The binder covers a patch of ribosome-binding factor A, from a Phycisphaerae bacterium, made up of a helix with both charged and hydrophobic side chains, the loop that follows it, and neighbouring strands.

Target sequence: MSIRTEKIGSLIRRIVSETLLREVSDPRIDGLVSITKVEVTADLREARVYVSLLGNKNPAPTVLEGLRSATHRFHRELKEQLTMRTVPHVSFHLDESLKKEADVLRKIDEAMGRVPPSEAADDPVADKD

Starting minibinder, 63 residues: QMTQAEKMKELFKEDPELGLEAERLFKRVFESDPDFNSPFIREFLKEIKEEKNKYVERLKKQQ

Here is the predicted structure of the unmutated complex.
């Protein structure tokens, strides 16, 4: 069920990604930044932009400050390209989901060595008698 | 002061292995949305793929 917030999040991800690639050159951003997901609040007032950092020598907080210094540029592009009366306020957050996902996959590989995926949902005796 | 797109192109020259990781990440990010249709992003991805291919060809020649 994609709702208005999912569509708006996808548009914001595209617009912010392009703006970052084309127009943002803050020296605190000393490597590459990628937008991995955008979560928009149900009231459409806030957009949480999750980023992944690659090749940055500066600490993540410093890189995020560089992104925040360009907030007016991101909002301008959103205002011009979105047809909304109220443009969500953008905030930047470090995306740690790839680390969590890798941990989950590693644990599944550990437990499963070849364990059938249906063990959680397997009930072969549910209908006896 | 370089934009992200300019940094990406230079990265393949200075640190090709990190360039490969970055190419994979940007490709994943932009291709995950089939409606994402920006001429700038398409050209950016095309240029990055060309840099990747040049690096791969250099590796083959060093074999």
């Amino acid at each position: 069920m994609s709702i208005r917030t999912e569509k708006i999040g996808s548009l914001i991800r595209r617009i912010v990604s392009e703006t970052l690639l084309r127009e943002v050159s803050d020296p605190r951003i000393d490597g590459l930044v990628s937008i991995t997901k955008v979560e928009v609040t149900a009231d459409l007032r806030e957009a949480r932009v999750y980023v992944s950092l690659l090749g940055n020598k500066n600490p993540a907080p410093t890189v995020l400050e560089g992104l925040r210094s360009a907030t007016h540029r991101f909002h301008r592009e959103l205002k011009e390209q979105l047809t909304m009366r109220t443009v969500p306020h953008v905030s930047f957050h470090l995306d740690e989901s790839l680390k969590k996902e890798a941990d989950v996959l590693r644990k599944i590989d550990e437990a499963m060595g070849r364990v059938p995926p249906s063990e959680a949902a397997d009930d072969p005796v549910a209908d006896k008698d | 002061q370089m934009t992200q797109a300019e940094k990406m192109k230079e990265l393949f020259k200075e640190d090709p292995e990190l360039g490969l990781e970055a190419e994979r990440l940007f490709k994943r990010v932009f291709e995950s949305d089939p409606d994402f249709n920006s001429p700038f992003i398409r050209e950016f991805l095309k240029e990055i793929k060309e840099e990747k291919n040049k690096y791969v060809e250099r590796l083959k020649k060093q074999q």

Nothing here is measured in a lab: the structures and the verdict on each change are computed. Each round mutates the running best, and mutations carry forward only where stated. Residues belong to the binder unless marked as the target's.

## Round 1

Ala5Arg/Val29Ile/Asp35Glu alters a starting design that the model cannot place reliably, so the old contacts are unknown. Predicted affinity is much higher, and this becomes the running best.

Glu35 lies against target Ser10, Leu11 and Arg14, making a salt bridge and a backbone hydrogen bond with that arginine. Arg5 bonds to target Leu21, backbone to backbone, while Ile29 only grazes the surface. Glutamate's longer reach may help, although no mutation is tested alone.

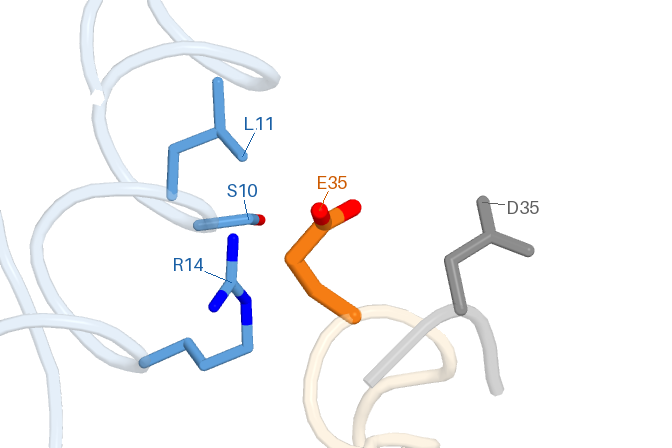
Asp35Glu beside target Ser10, Leu11 and Arg14, with the old side chain gray, the new one orange and target residues blue. Dashes in these pictures mark polar contacts in a single prediction; the text counts only contacts that most of the models share.

## Round 2

In Gln1Ser/Glu35Gln/Phe36Gln/Ile41His, the old residues respectively brush target Ser25, pair with target Arg14, cover target Arg13 and Arg14, and meet target Glu18. The set is predicted to be tolerated, with no real gain, so the running best stays.

Gln35 loses the salt bridge, but Ser1, Gln36 and His41 all add hydrogen bonds, those of Gln36 going to target Ser10 and Arg14. These may offset the loss.

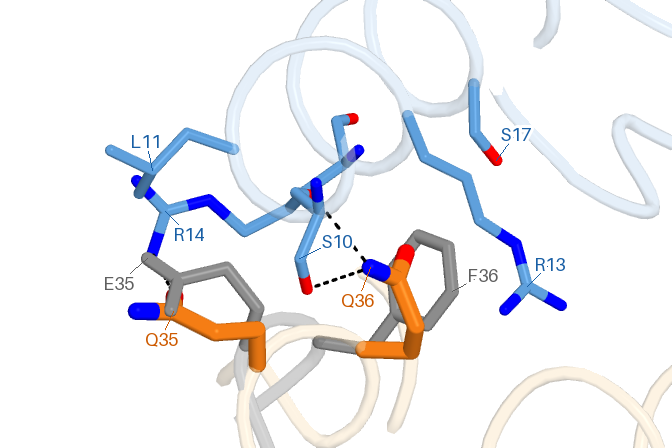
Glu35Gln/Phe36Gln with target Ser10, Leu11, Arg13, Arg14 and Ser17.

## Round 3

Leu18Val/Leu25Tyr/Ile29Val/Glu35Asn replaces two leucines resting on target Leu54, the lightly engaged Ile29 and the partner of target Arg14. It scores far below the running best.

Val18 loses contact, Tyr25 turns to target Ser34, and Asn35 only bonds to target Ser10. Uncovering target Leu54 while giving up the salt bridge is a plausible cause.

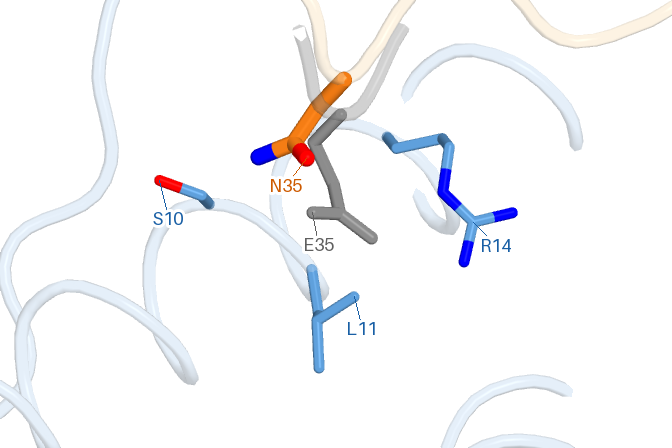
Glu35Asn near target Ser10, Leu11 and Arg14.

## Round 4

Before Arg5Lys/Ala22Gly/Glu43Lys, Arg5 bonds to target Leu21, Ala22 skims target Leu32 and Leu54, and Glu43 has no lasting contact. Predicted binding is about the same, and the mutations are not kept.

Lys5 makes the same bond, which needs only backbone atoms. That probably explains why the side chain can change.

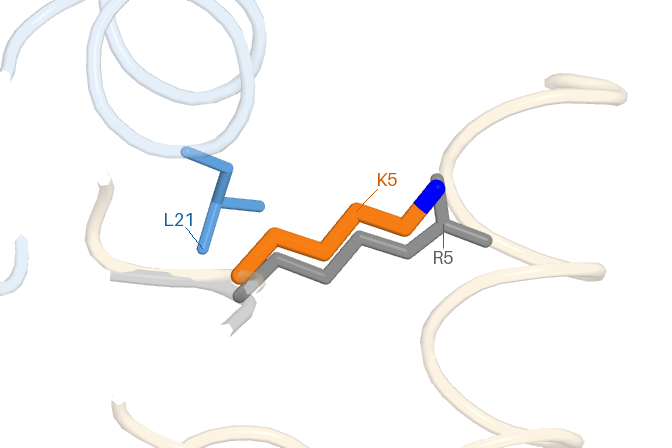
Arg5Lys beside target Leu21.

## Round 5

Next comes Thr3Asn/Met8Ser/Phe26Tyr/Val56Lys. Thr3 bonds to the backbone of target Leu21, Met8 rests on target Leu32, Phe26 meets target Ser34, and Val56 is outside the interface. The combination is predicted to improve binding and becomes the running best.

Asn3 bonds to the backbone of target Arg22, and Tyr26 lies across target Leu21 and Leu32. Ser8 hardly reaches target Leu32, but binder Leu11 now packs there. Better coverage of the two target leucines may be the benefit, though the credit cannot be divided.

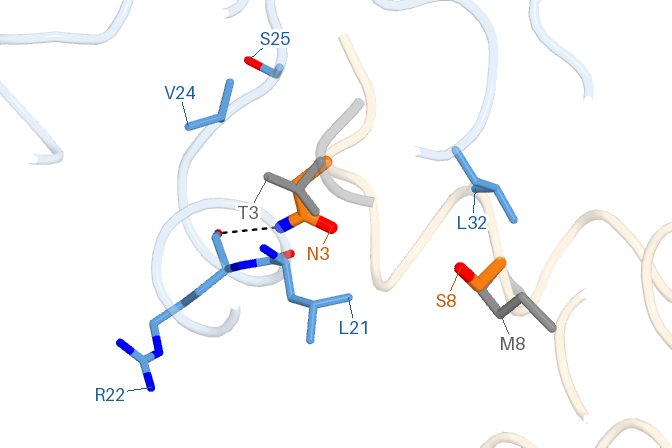
Thr3Asn/Met8Ser near target Leu21, Arg22 and Leu32, with the old binder laid onto the new pose.

## Round 6

Gln1His/Lys7Leu/Glu14Thr changes a contact with target Ser25, a lysine bonded to the backbone of target Ile29 and Gly31, and a residue off the interface. By the model, the variant is less likely to bind.

His1 touches target Ser25 and Pro27, and Leu7 sits against target Gly31 and Leu32. Leucine's side chain cannot donate hydrogen bonds, and its packing may be a poor substitute.

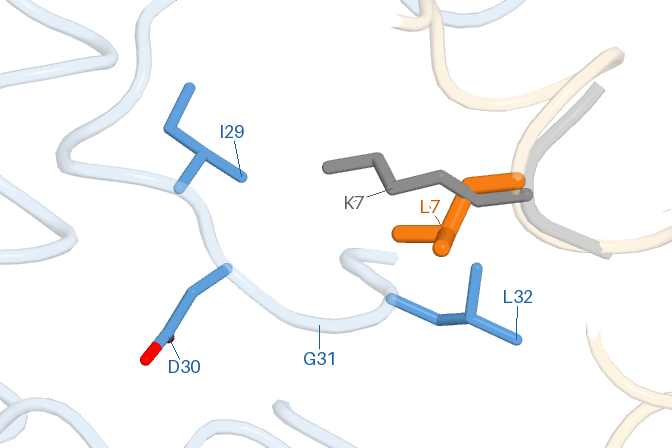
Lys7Leu with target Ile29, Asp30, Gly31 and Leu32.

## Round 7

With Glu21Leu/Tyr26Gln/Glu35Ala/Phe36Arg, the first two positions start on target Leu54, Leu21 and Leu32, and the last two around target Arg14. Glu35 also pairs with target Lys7. The set is predicted to be severely damaging.

The binder shifts, bringing its Leu21 to target Leu105. Gln26 makes only glancing contact, and Ala35 and Arg36 disengage. Losing hydrophobic cover and the loop's hold together probably accounts for the drop.

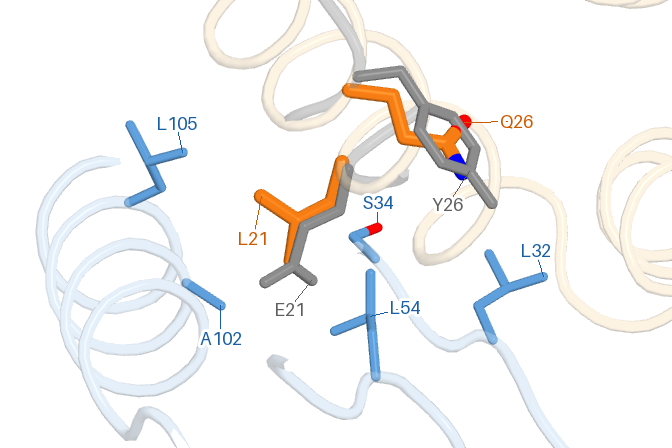
Glu21Leu/Tyr26Gln near target Leu32, Ser34, Leu54 and Leu105, with the old binder superposed on the new pose.

## Round 8

Ser8Thr/Phe30Tyr/Ile41Ala/Lys52Trp alters a faint contact with target Leu32, packing on target Leu21 and Glu18, and the unengaged Lys52. Predicted affinity is far lower.

Thr8 settles on target Leu32 as Tyr26 leaves it, while Tyr30 and Ala41 scarcely reach their partners. Looser packing along the target helix may be responsible.

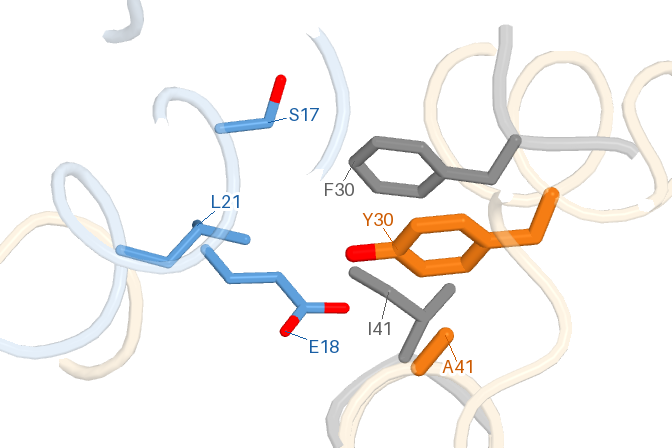
Phe30Tyr/Ile41Ala against target Ser17, Glu18 and Leu21.

## Round 9

The mutations are Gln1Leu/Arg5Thr/Ile29Tyr/Glu35Arg. Gln1 meets target Ser25, Arg5 bonds to target Leu21, Ile29 skims the surface, and Glu35 pairs with target Lys7 and Arg14. The result scores below the running best.

Thr5 keeps the backbone bond and Tyr29 packs against target Ser34 and Thr36, but Arg35 contacts only target Ser10. A positive charge probably suits this basic patch poorly.

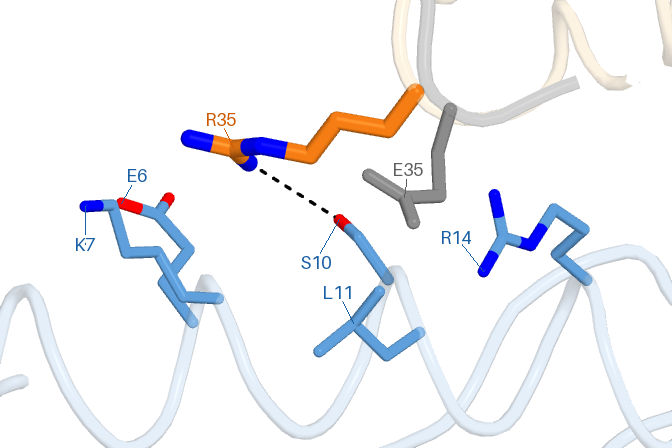
Glu35Arg among target Glu6, Lys7, Ser10, Leu11 and Arg14.

## Round 10

Lys7Leu/Lys9Leu/Leu25Ile replaces the lysine bonded to the target loop, a lysine with no target partner, and a leucine on target Leu54. This is predicted to impair binding greatly.

Leu7 merely brushes the loop, Ile25 hardly reaches target Leu54, and Leu18 leaves target Gly55. Weakening two sites may explain why the fall exceeds that of round 6.

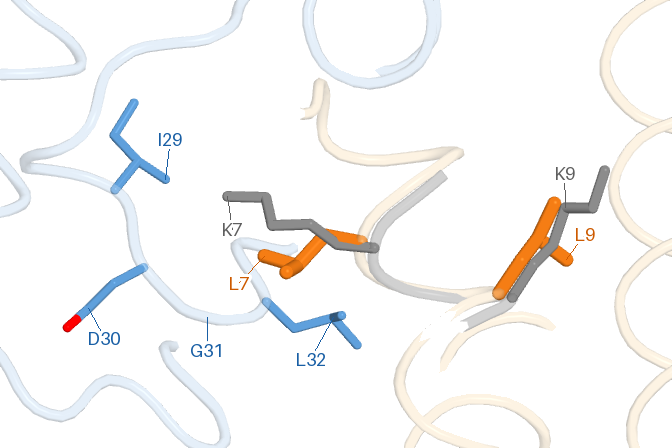
Lys7Leu/Lys9Leu with target Ile29 through Leu32.

## Round 11

In Gln1His/Lys9Leu/Leu18Val, Gln1 starts on target Ser25, Lys9 is free of the target, and Leu18 covers target Leu54 and Gly55. The model rates the variant much less likely to bind.

His1 keeps its partner, but Val18 retains only target Leu54, and Glu35 loses its salt bridge to target Arg14. Valine may be too short, as in round 3, though an effect of Lys9Leu cannot be excluded.

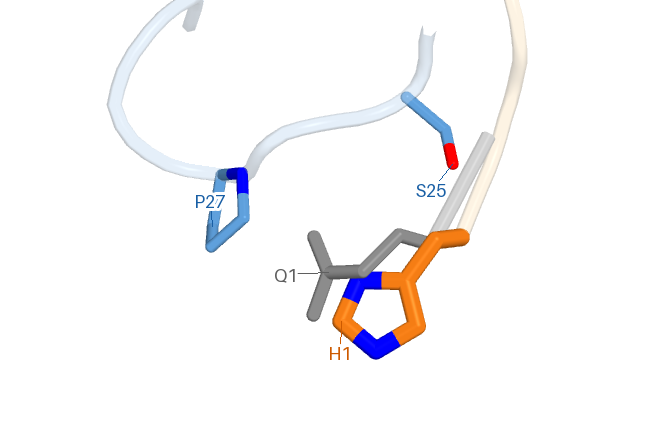
Gln1His beside target Ser25 and Pro27.

## Round 12

Lys7Arg/Ser8Gln/Ser32Gly/Phe44Met affects the bonds to target Ile29 and Gly31, a light touch on target Leu32, the unengaged Ser32, and packing on target Leu21. The design scores far below the running best.

It can no longer be placed reliably, so there are no contacts to explain the result. Glycine could destabilize the second helix, but that is conjecture.

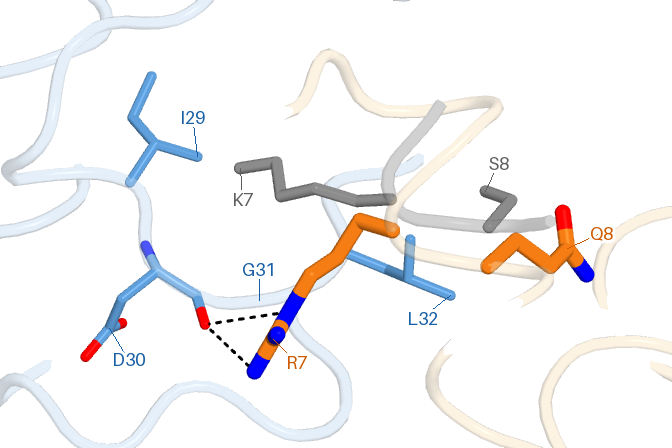
Lys7Arg/Ser8Gln with target Ile29 through Leu32.

## Round 13

Ahead of Asn3Ile/Leu11Val/Lys56Glu, Asn3 bonds to the backbone of target Arg22, Leu11 rests on target Leu32, and Lys56 makes no steady contact. Predicted affinity is lower.

Ile3 lies along target Arg22, Glu23 and Val24 without the hydrogen bond, and the shorter Val11 loses contact. Either loss could matter.

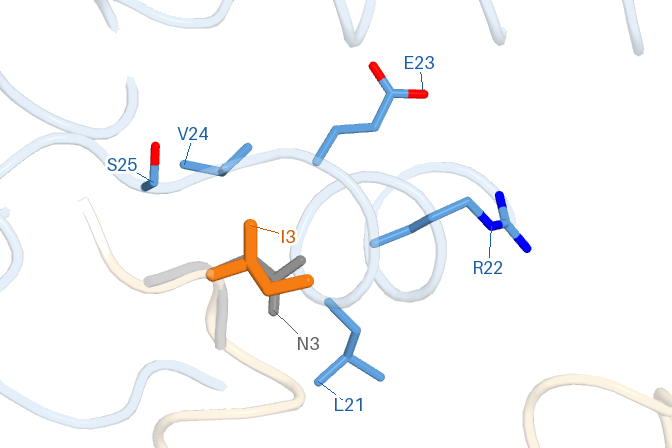
Asn3Ile alongside target Leu21 through Ser25.

## Round 14

Tyr26Phe/Arg28Lys/Glu35Tyr/Phe40Leu changes two rings that meet target Leu21, the unengaged Arg28, and the glutamate paired with target Lys7 and Arg14. The mutations are predicted to be highly damaging.

The binder moves, and Tyr35 packs against target Lys7 and Ser10 without salt bridges. Phe26 keeps only target Leu32, and Leu40 only target Glu18. Lost charge pairing and lost aromatic cover on target Leu21 are both likely contributors.

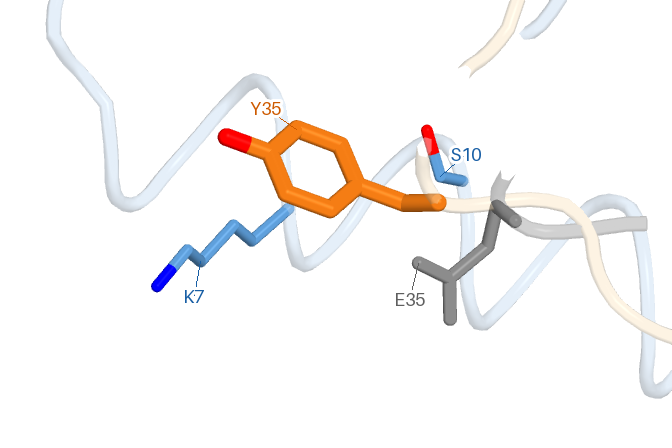
Glu35Tyr near target Lys7 and Ser10, with the old binder overlaid on the new pose.

## Round 15

For Ser32Asp/Phe36Lys/Phe44Tyr, Ser32 begins without a partner, Phe36 spans target Arg13, Arg14 and Ser17, and Phe44 meets target Leu21. The set is predicted to impair binding.

Tyr44 holds its contact and Asp32 makes none, while Lys36 touches only target Leu11. The target's arginines may repel the lysine.

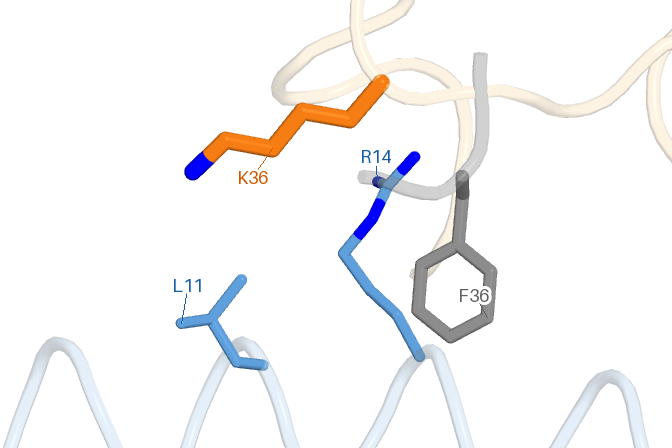
Phe36Lys near target Leu11 and Arg14, with the old binder laid onto the new pose.

## Round 16

Leu18Lys/Glu21Leu/Phe36Met replaces two residues on target Leu54 and the ring over the target's arginines. The variant scores below the running best.

Met36 still covers target Arg13 and Arg14, but Lys18 and Leu21 only graze target Leu54. That loosening may outweigh a new salt bridge between Arg28 and target Glu101.

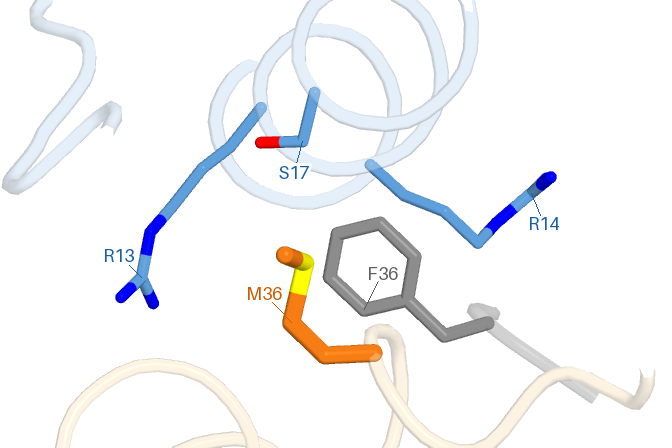
Phe36Met against target Arg13, Arg14 and Ser17.

## The resulting design

The overall best is the round 5 design, which carries Thr3Asn/Ala5Arg/Met8Ser/Phe26Tyr/Val29Ile/Asp35Glu/Val56Lys. It scores far above the start and has a confidently predicted interface.

Final sequence: QMNQREKSKELFKEDPELGLEAERLYKRIFESDPEFNSPFIREFLKEIKEEKNKYKERLKKQQ

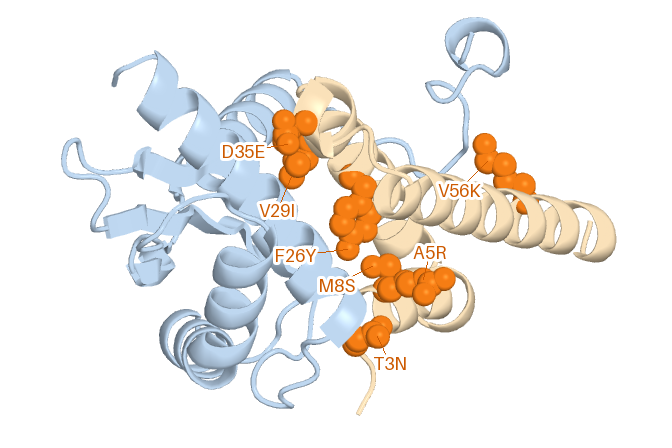
The whole final complex, with the target pale blue, the binder pale orange and side chains that differ from the start as orange spheres.

## What the target wants

The predictions favor substantial hydrophobic side chains over three target leucines: Tyr26, Phe30, Phe40 and Phe44 on target Leu21, Leu11 and Tyr26 on target Leu32, and Leu18 and Leu25 on target Leu54.

At the basic stretch of the target helix, they favor acidic partners, with Glu35 at target Lys7 and Arg14 and the unvaried Asp33 at target Arg13, plus Phe36 lying over the arginines. Glutamines at 35 and 36 are tolerated in a set that adds hydrogen bonds, so neither that charge nor that ring appears indispensable.

Exposed target backbone is met by hydrogen-bonding side chains at Asn3, Gln4 and Lys7, whereas position 5 keeps its backbone bond as arginine, lysine or threonine.

Because every round combines mutations, the warnings for single positions are inferences. The predictions argue against positive charge at 35 or 36, replacing Lys7, and shortening the side chains that cover the target's leucines at 11, 18 and 40.